Student: The target is the HicB family antitoxin component of a Selenomonas toxin-antitoxin system.

Target sequence: MAHLPDHYTYPAILQKIGDHYGVYFPDLPGCIATGAAADEAFAAAKEGLALHLWGMEQDGDTIPKPSAVDTLQMKQGDVLCLLDANMFSMRAEMNHRPVKKTLTIPWYLNELAEKHRLNFSQILQSALRDRLSV

Starting minibinder: MSRRSEEEERRERERRRLERRIRQIELLIAQYREGIRFLRAMEGGELGDFREEMIEAIRKKIRKKEKEKQKFLRRLAQV

Folding the sequences together gives this model.
């Protein structure tokens, strides 16, 4: 059967509203994010896009095709950006049971990590997220 | 590991799973509510009746997710 895409790209429109910014997706009614600054609003919109699309997938909703950017109606002052949603990462995050991994590390690292009471699982997860850009 | 210890671990895993799903639903609801706030803060007239239709569509999504949240909360209470 058809495989759901690992990535979606949608046009997003940033608008200033009072003291803050809103970002909405013309093709995805209800997918809206806000922030005090424009970069914050866009960052929230990237995360919100992935979450919104995941919710649509779970509900069995039809995922609309993105509009061509030249068909969008924009107000003066609006900013257009194409935002990508990484659905592989989002689905993986939502579909987790913890998995045990058995690893060996050099003795000296183990001794130092235990002395400093480090959480191996949290450190490993953070390192993996960094390397995988998730 | 005793039978009780295995059952306790199973219940704790299910509890964590349910709590995670509830938190994800809450994130969706919060995003939808921000959307309604944003639509209401837009200057009037330009969207007119379409704005109210969009708000109502979002409210429908919120009601659906709140119903799903209550379902998971009831399951969590049974763990």
């Amino acid at each position: 059967m058809a495989h759901l895409p690992d990535h979606y790209t949608y046009p997003a429109i940033l608008q200033k509203i009072g003291d803050h910014y809103g970002v909405y997706f013309p093709d995805l009614p209800g997918c809206i994010a806000t922030g005090a600054a424009a970069d914050e609003a866009f960052a929230a919109a990237k995360e919100g896009l992935a979450l919104h699309l995941w919710g649509m997938e779970q509900d069995g909703d039809t995922i609309p095709k993105p509009s061509a950017v030249d068909t969008l109606q924009m107000k003066q002052g609006d900013v257009l950006c194409l935002l990508d949603a990484n659905m592989f990462s989002m689905r993986a995050e939502m579909n987790h049971r913890p998995v045990k991994k058995t690893l060996t590390i050099p003795w000296y690292l183990n001794e130092l990590a235990e002395k400093h009471r480090l959480n191996f699982s949290q450190i490993l997860q953070s390192a993996l997220r960094d390397r995988l850009s998730v | 590991m005793s039978r009780r210890s295995e059952e306790e671990e199973r219940r704790e895993r299910e509890r964590r799973r349910l709590e995670r799903r509830i938190r994800q639903i809450e994130l969706l609801i919060a995003q939808y509510r921000e959307g309604i706030r944003f639509l209401r803060a837009m200057e009037g007239g330009e969207l007119g009746d379409f704005r109210e239709e969009m708000i109502e569509a979002i409210r429908k999504k919120i009601r659906k997710k709140e119903k799903e949240k209550q379902k998971f909360l009831r399951r969590l209470a049974q763990v």

Tutor: All structures and binding outcomes here are predicted from modeled complexes, not measured.

Student: Are the binder swaps Gln24Trp, Gly35Trp and Glu68Lys together likely to strengthen binding?

Tutor: No, they are predicted to weaken it. Originally, Gln24 rests against target Met94, Gly35 grazes target Ile32, and Glu68 sits near the like-charged target Asp59. The variant has no reliable pose. Two bulky tryptophans may crowd the interface, but no single swap can be blamed.

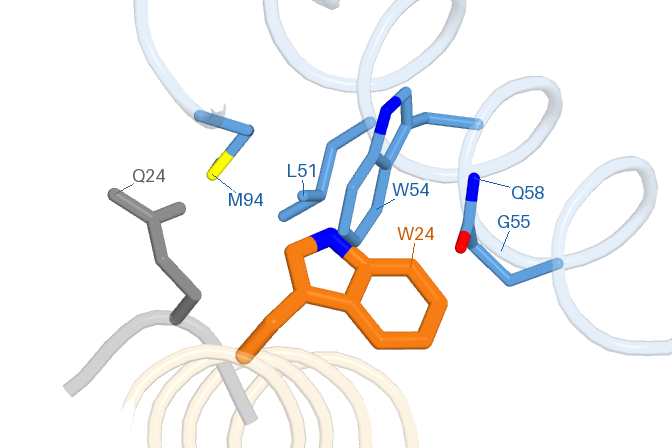
Gln24Trp near target Trp54 and Met94, with the old side chain gray, the new one orange and target residues blue. Throughout, dashed lines are the polar contacts of just the one model drawn; a bond that most other predictions lack is treated as absent in the text.

Student: Is Gly48Ser predicted to bind more strongly than the starting design, or more weakly?

Tutor: Neither; about equally. Neither residue at this helix 2 position keeps steady contact with the target.

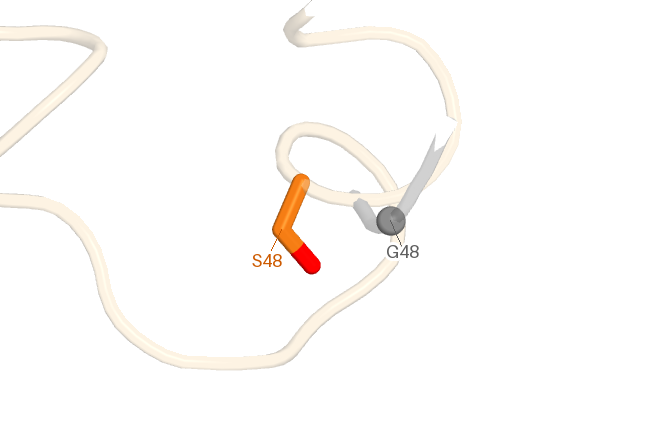
Gly48Ser, with the old binder overlaid on the new pose and no target residue near enough to draw.

Student: Is Lys64Tyr expected to bind worse?

Tutor: No, it looks equivalent. Tyrosine gives up the lysine's salt bridge to target Asp59 without a lasting replacement, so that bridge seems dispensable.

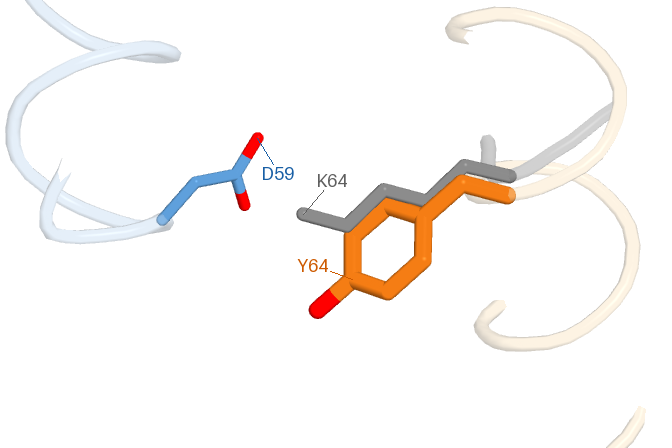
Lys64Tyr beside target Asp59.

Student: Characterise the predicted outcome of Leu28Asn.

Tutor: Impaired binding, in the model. Leu28, on helix 1, lies against target Leu51 and Gly55, and asparagine leaves the pose uncertain. A polar amide probably suits this nonpolar patch poorly.

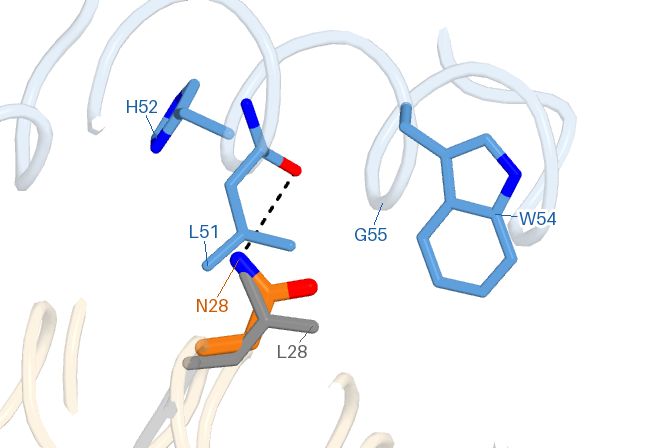
Leu28Asn near target Leu51 and Gly55.

Student: Would Leu28Val be expected to bind less well?

Tutor: Yes, weaker binding is predicted, again without a dependable pose. Valine is nonpolar but shorter and branched nearer the backbone, so leucine's reach and shape apparently matter too.

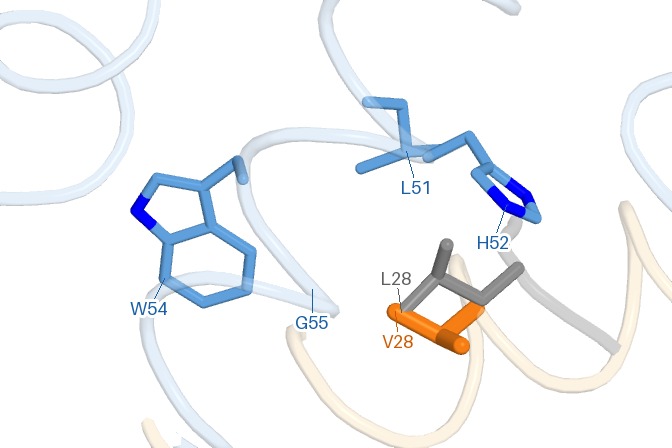
Leu28Val near target Leu51 and Gly55.

Student: Is Ile58Ser likely to strengthen binding?

Tutor: Yes, the predicted gain is large. Isoleucine presses against target Gly30, whereas serine only brushes it. Binder Leu47 and Phe50 now reach target Tyr24, and Phe50 also meets target Pro26. Removing bulk plausibly lets helix 2 settle against the target. This variant becomes the current lead.

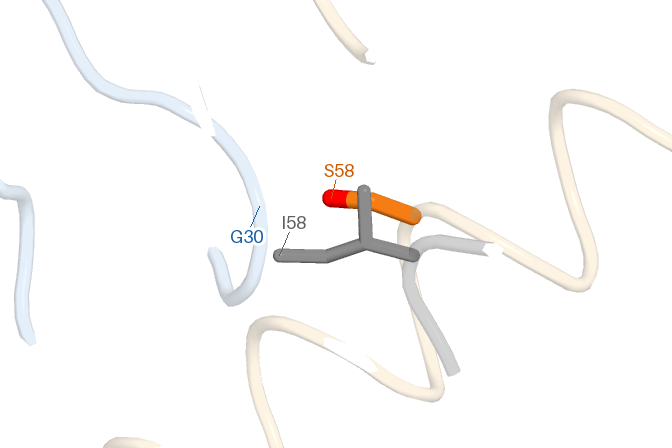
Ile58Ser beside target Gly30.

Student: Is Arg20Tyr predicted to be a stronger or weaker binder than the current lead?

Tutor: A weaker one, by prediction. Arginine skims target Met94, Asn95 and His96. Tyrosine sits against Met94 and His96 and hydrogen-bonds to the target's Glu93 backbone. These added contacts don't explain the decline.

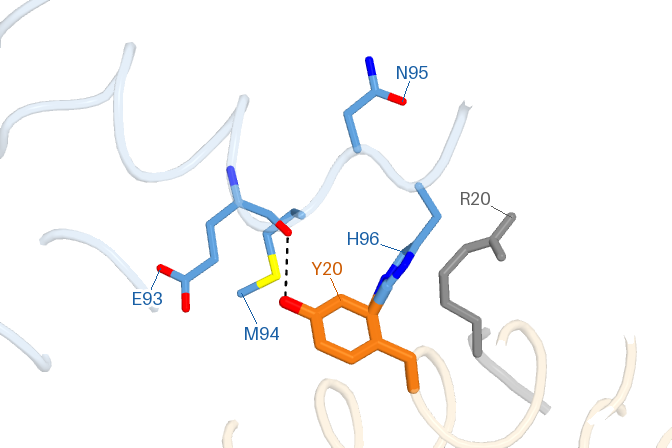
Arg20Tyr near target Glu93, Met94 and His96.

Student: Is Ala57Glu modeled as worse?

Tutor: No, as equivalent. Both side chains lean on target Pro29, so this spot appears to tolerate extra length and charge.

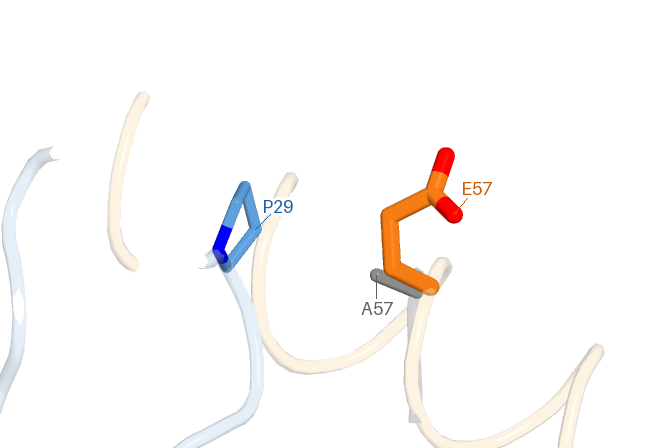
Ala57Glu beside target Pro29.

Student: Characterise the predicted effect of combining Gln24Met, Gln31Phe and Leu47Ile.

Tutor: Improved binding is predicted, and all three swaps enter the current lead. Met24 keeps target Trp54 and Met94, trading a hydrogen bond to the latter's backbone for contact with target Met90. Phe31 gives up a hydrogen bond to the target's Gly48 backbone but spreads across target Cys31, Ile32 and Ala33. Ile47 leaves target Tyr24 and merely grazes target Gln15. Greater nonpolar burial along helix 1 could explain the gain, though this step isolates no swap.

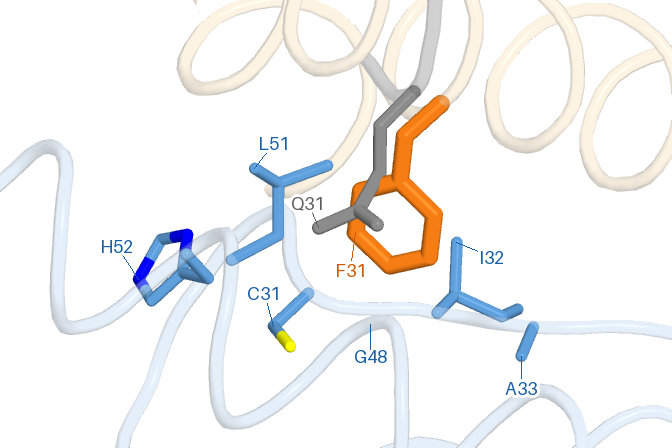
Gln31Phe near target Cys31, Ile32, Ala33 and Gly48.

Student: Is weaker binding expected with Phe50Gly?

Tutor: No, comparable binding is expected. Glycine loses the ring's contact with target Tyr24, which suggests that contact contributes little to the current lead.

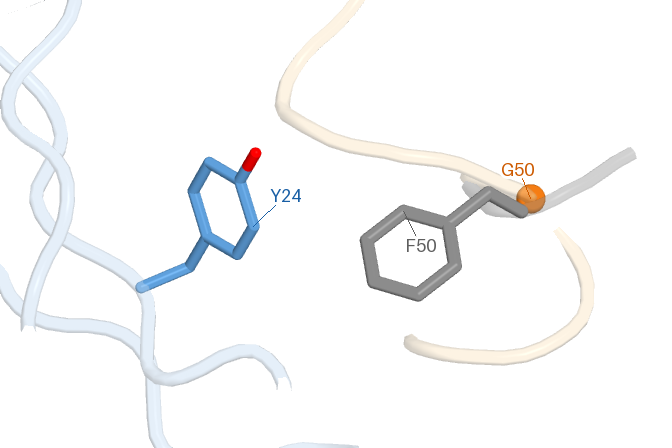
Phe50Gly beside target Tyr24.

Student: Are Arg21Ala, Leu27Val and Lys65Arg together likely to strengthen binding?

Tutor: No, they are predicted to weaken it. Ala21 retains target Met94 but loses arginine's contact with target Trp54 and hydrogen bond to target Gln58. Val27 sits closer against target Leu51, and Arg65 preserves the salt bridge to target Asp59. Binder Met24 also slips off Trp54. Uncovering that tryptophan may be costly, but the swaps' effects can't be separated.

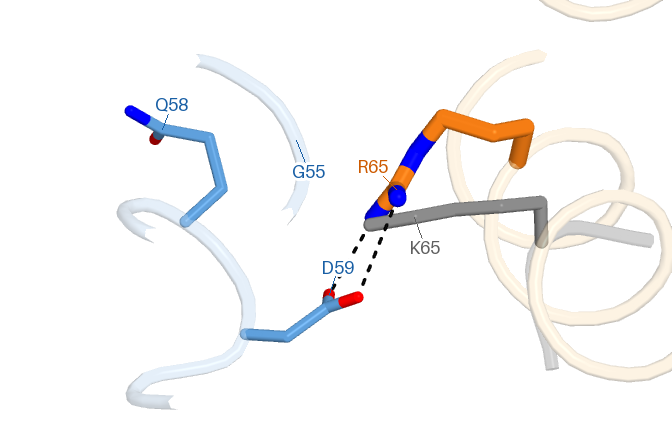
Lys65Arg near target Gly55, Gln58 and Asp59.

Student: Which do the predictions make Tyr32Thr, stronger or weaker than the current lead?

Tutor: Weaker. Tyrosine both rests against and hydrogen-bonds to target His52, which threonine seems too short to reach. Helix 2 also loses contacts with target Pro29, Gly30 and Asp61, so the tyrosine may help seat both helices.

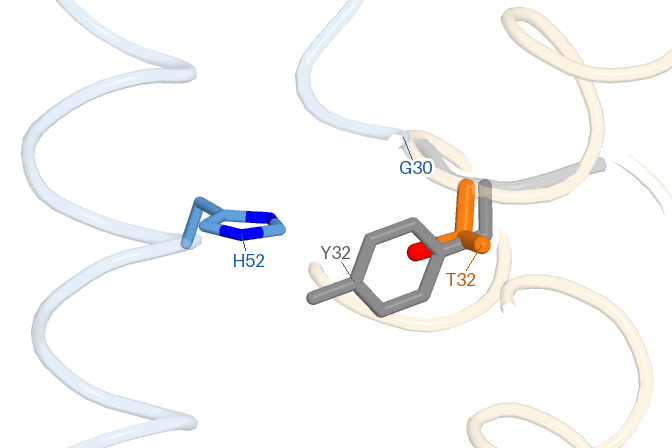
Tyr32Thr near target Gly30 and His52.

Student: Is Glu46Arg expected to be worse?

Tutor: No, it comes out equivalent. This loop residue exchanges a salt bridge to target Lys75 for one to target Asp78, and adds hydrogen bonds to target Gln15 and Gln76. Either charge finds a partner, which may explain the tie.

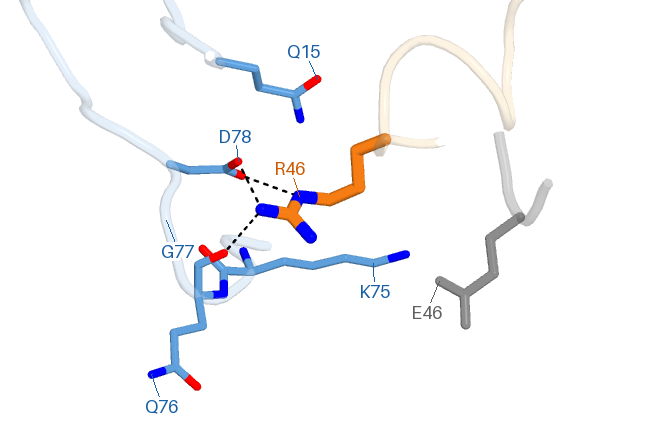
Glu46Arg near target Gln15, Lys75, Gln76 and Asp78, with the old binder overlaid on the new pose.

Student: Characterise the predicted outcome of Met54Gln.

Tutor: Improved binding in the model, making this the current lead. Methionine contacts target Tyr24 and Ile32. Glutamine keeps Ile32, leaves Tyr24 for target Pro29, and hydrogen-bonds to the target's Gly30 backbone. A similarly sized side chain that can satisfy an exposed backbone group seems to suit this loop.

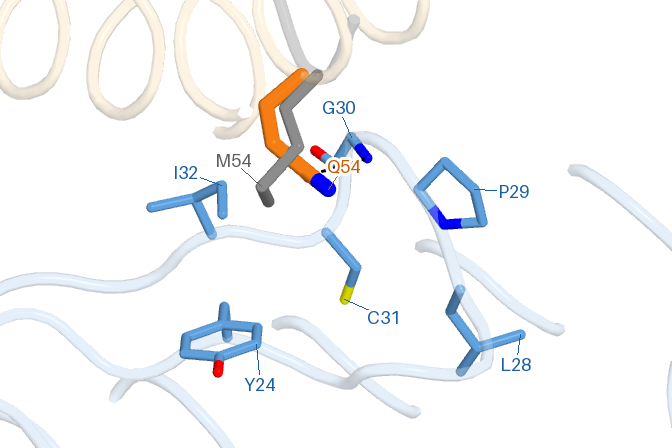
Met54Gln near target Tyr24, Pro29, Gly30 and Ile32.

Student: Would Lys65Tyr be expected to bind less well?

Tutor: No, comparable binding is predicted. Tyrosine keeps the hydrogen bond to the target's Gly55 backbone. It replaces the salt bridge to target Asp59 with a hydrogen bond and close contact, apparently an even trade.

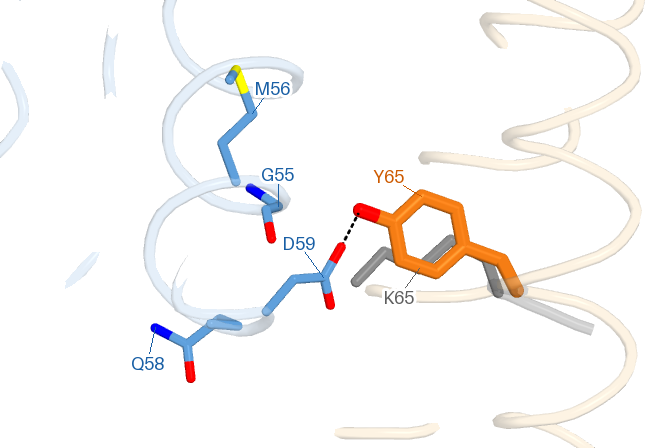
Lys65Tyr near target Gly55 and Asp59.

Student: Is Lys65Tyr combined with Met24Asn and Phe38Tyr likely to strengthen binding?

Tutor: No, it is predicted to be neutral. Asn24 loses target Leu51 and Met90 but keeps Trp54 and Met94, hydrogen-bonding to the latter's backbone. Tyr38 keeps target Gly22 and Thr34 while losing Ile17 and Tyr21. Tyr65 again hydrogen-bonds to target Asp59. Gains and losses may cancel, and position 24 apparently need not be nonpolar.

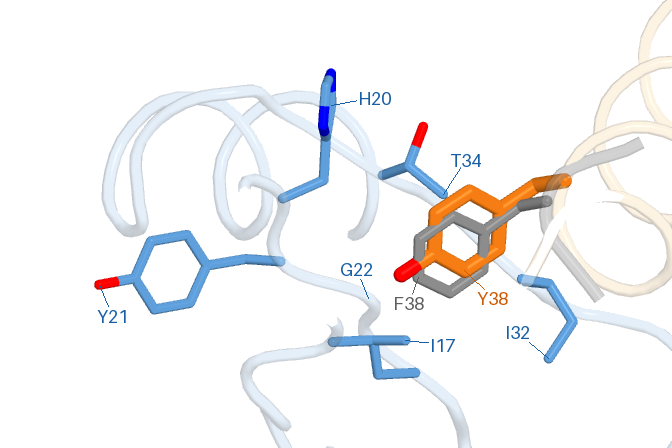
Phe38Tyr near target Ile17, Tyr21, Gly22 and Thr34.

Student: Is Glu53Arg predicted to be stronger or weaker than the current lead?

Tutor: Neither; it is about equivalent. Neither residue at this helix 2 position holds a target contact, so reversing the charge seems to matter little.

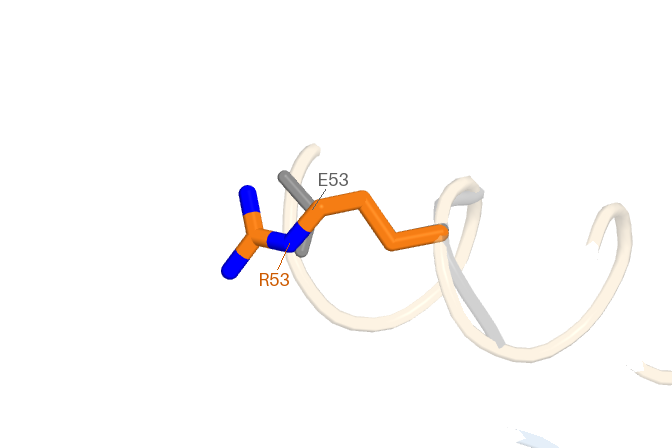
Glu53Arg, with no target residue near enough to draw.

Student: Which design is best overall?

Tutor: The one carrying Ile58Ser, Gln24Met, Gln31Phe, Leu47Ile and Met54Gln. It has a confidently modeled interface and is predicted to bind far better than the start.

Final sequence: MSRRSEEEERRERERRRLERRIRMIELLIAFYREGIRFLRAMEGGEIGDFREEQIEASRKKIRKKEKEKQKFLRRLAQV

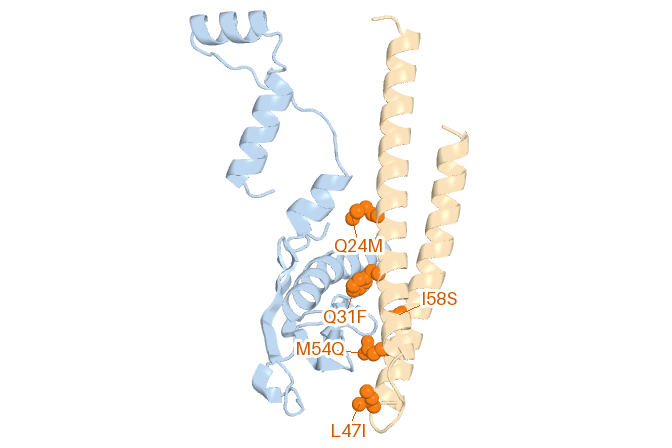
The whole final complex, with the target pale blue, the binder pale orange and side chains that differ from the start as orange spheres.

Student: What does this target want from a binder?

Tutor: The predictions favor a largely nonpolar face on helix 1, with binder Leu28 against target Leu51 and binder Tyr32 reaching target His52. Binder Met24 and Phe31 cover the target's Trp54 and Ile32 patches, though they only helped as part of a group. Binder Arg21 also covers Trp54, and binder Phe38 lies on the target's strands.

On helix 2, the predictions favor a small Ser58 and a polar Gln54, both hydrogen-bonded to the target's Gly30 backbone in the final model. The individual salt bridges from binder positions 46, 64 and 65 appear replaceable, and positions 48, 50, 53 and 57 tolerate the swaps tried.

The predictions argue against shortening binder Leu28 or Tyr32, a polar residue at 28, isoleucine's bulk at 58 and tyrosine at 20. The combinations that put tryptophans at 24 and 35 or trimmed Arg21 are also best avoided.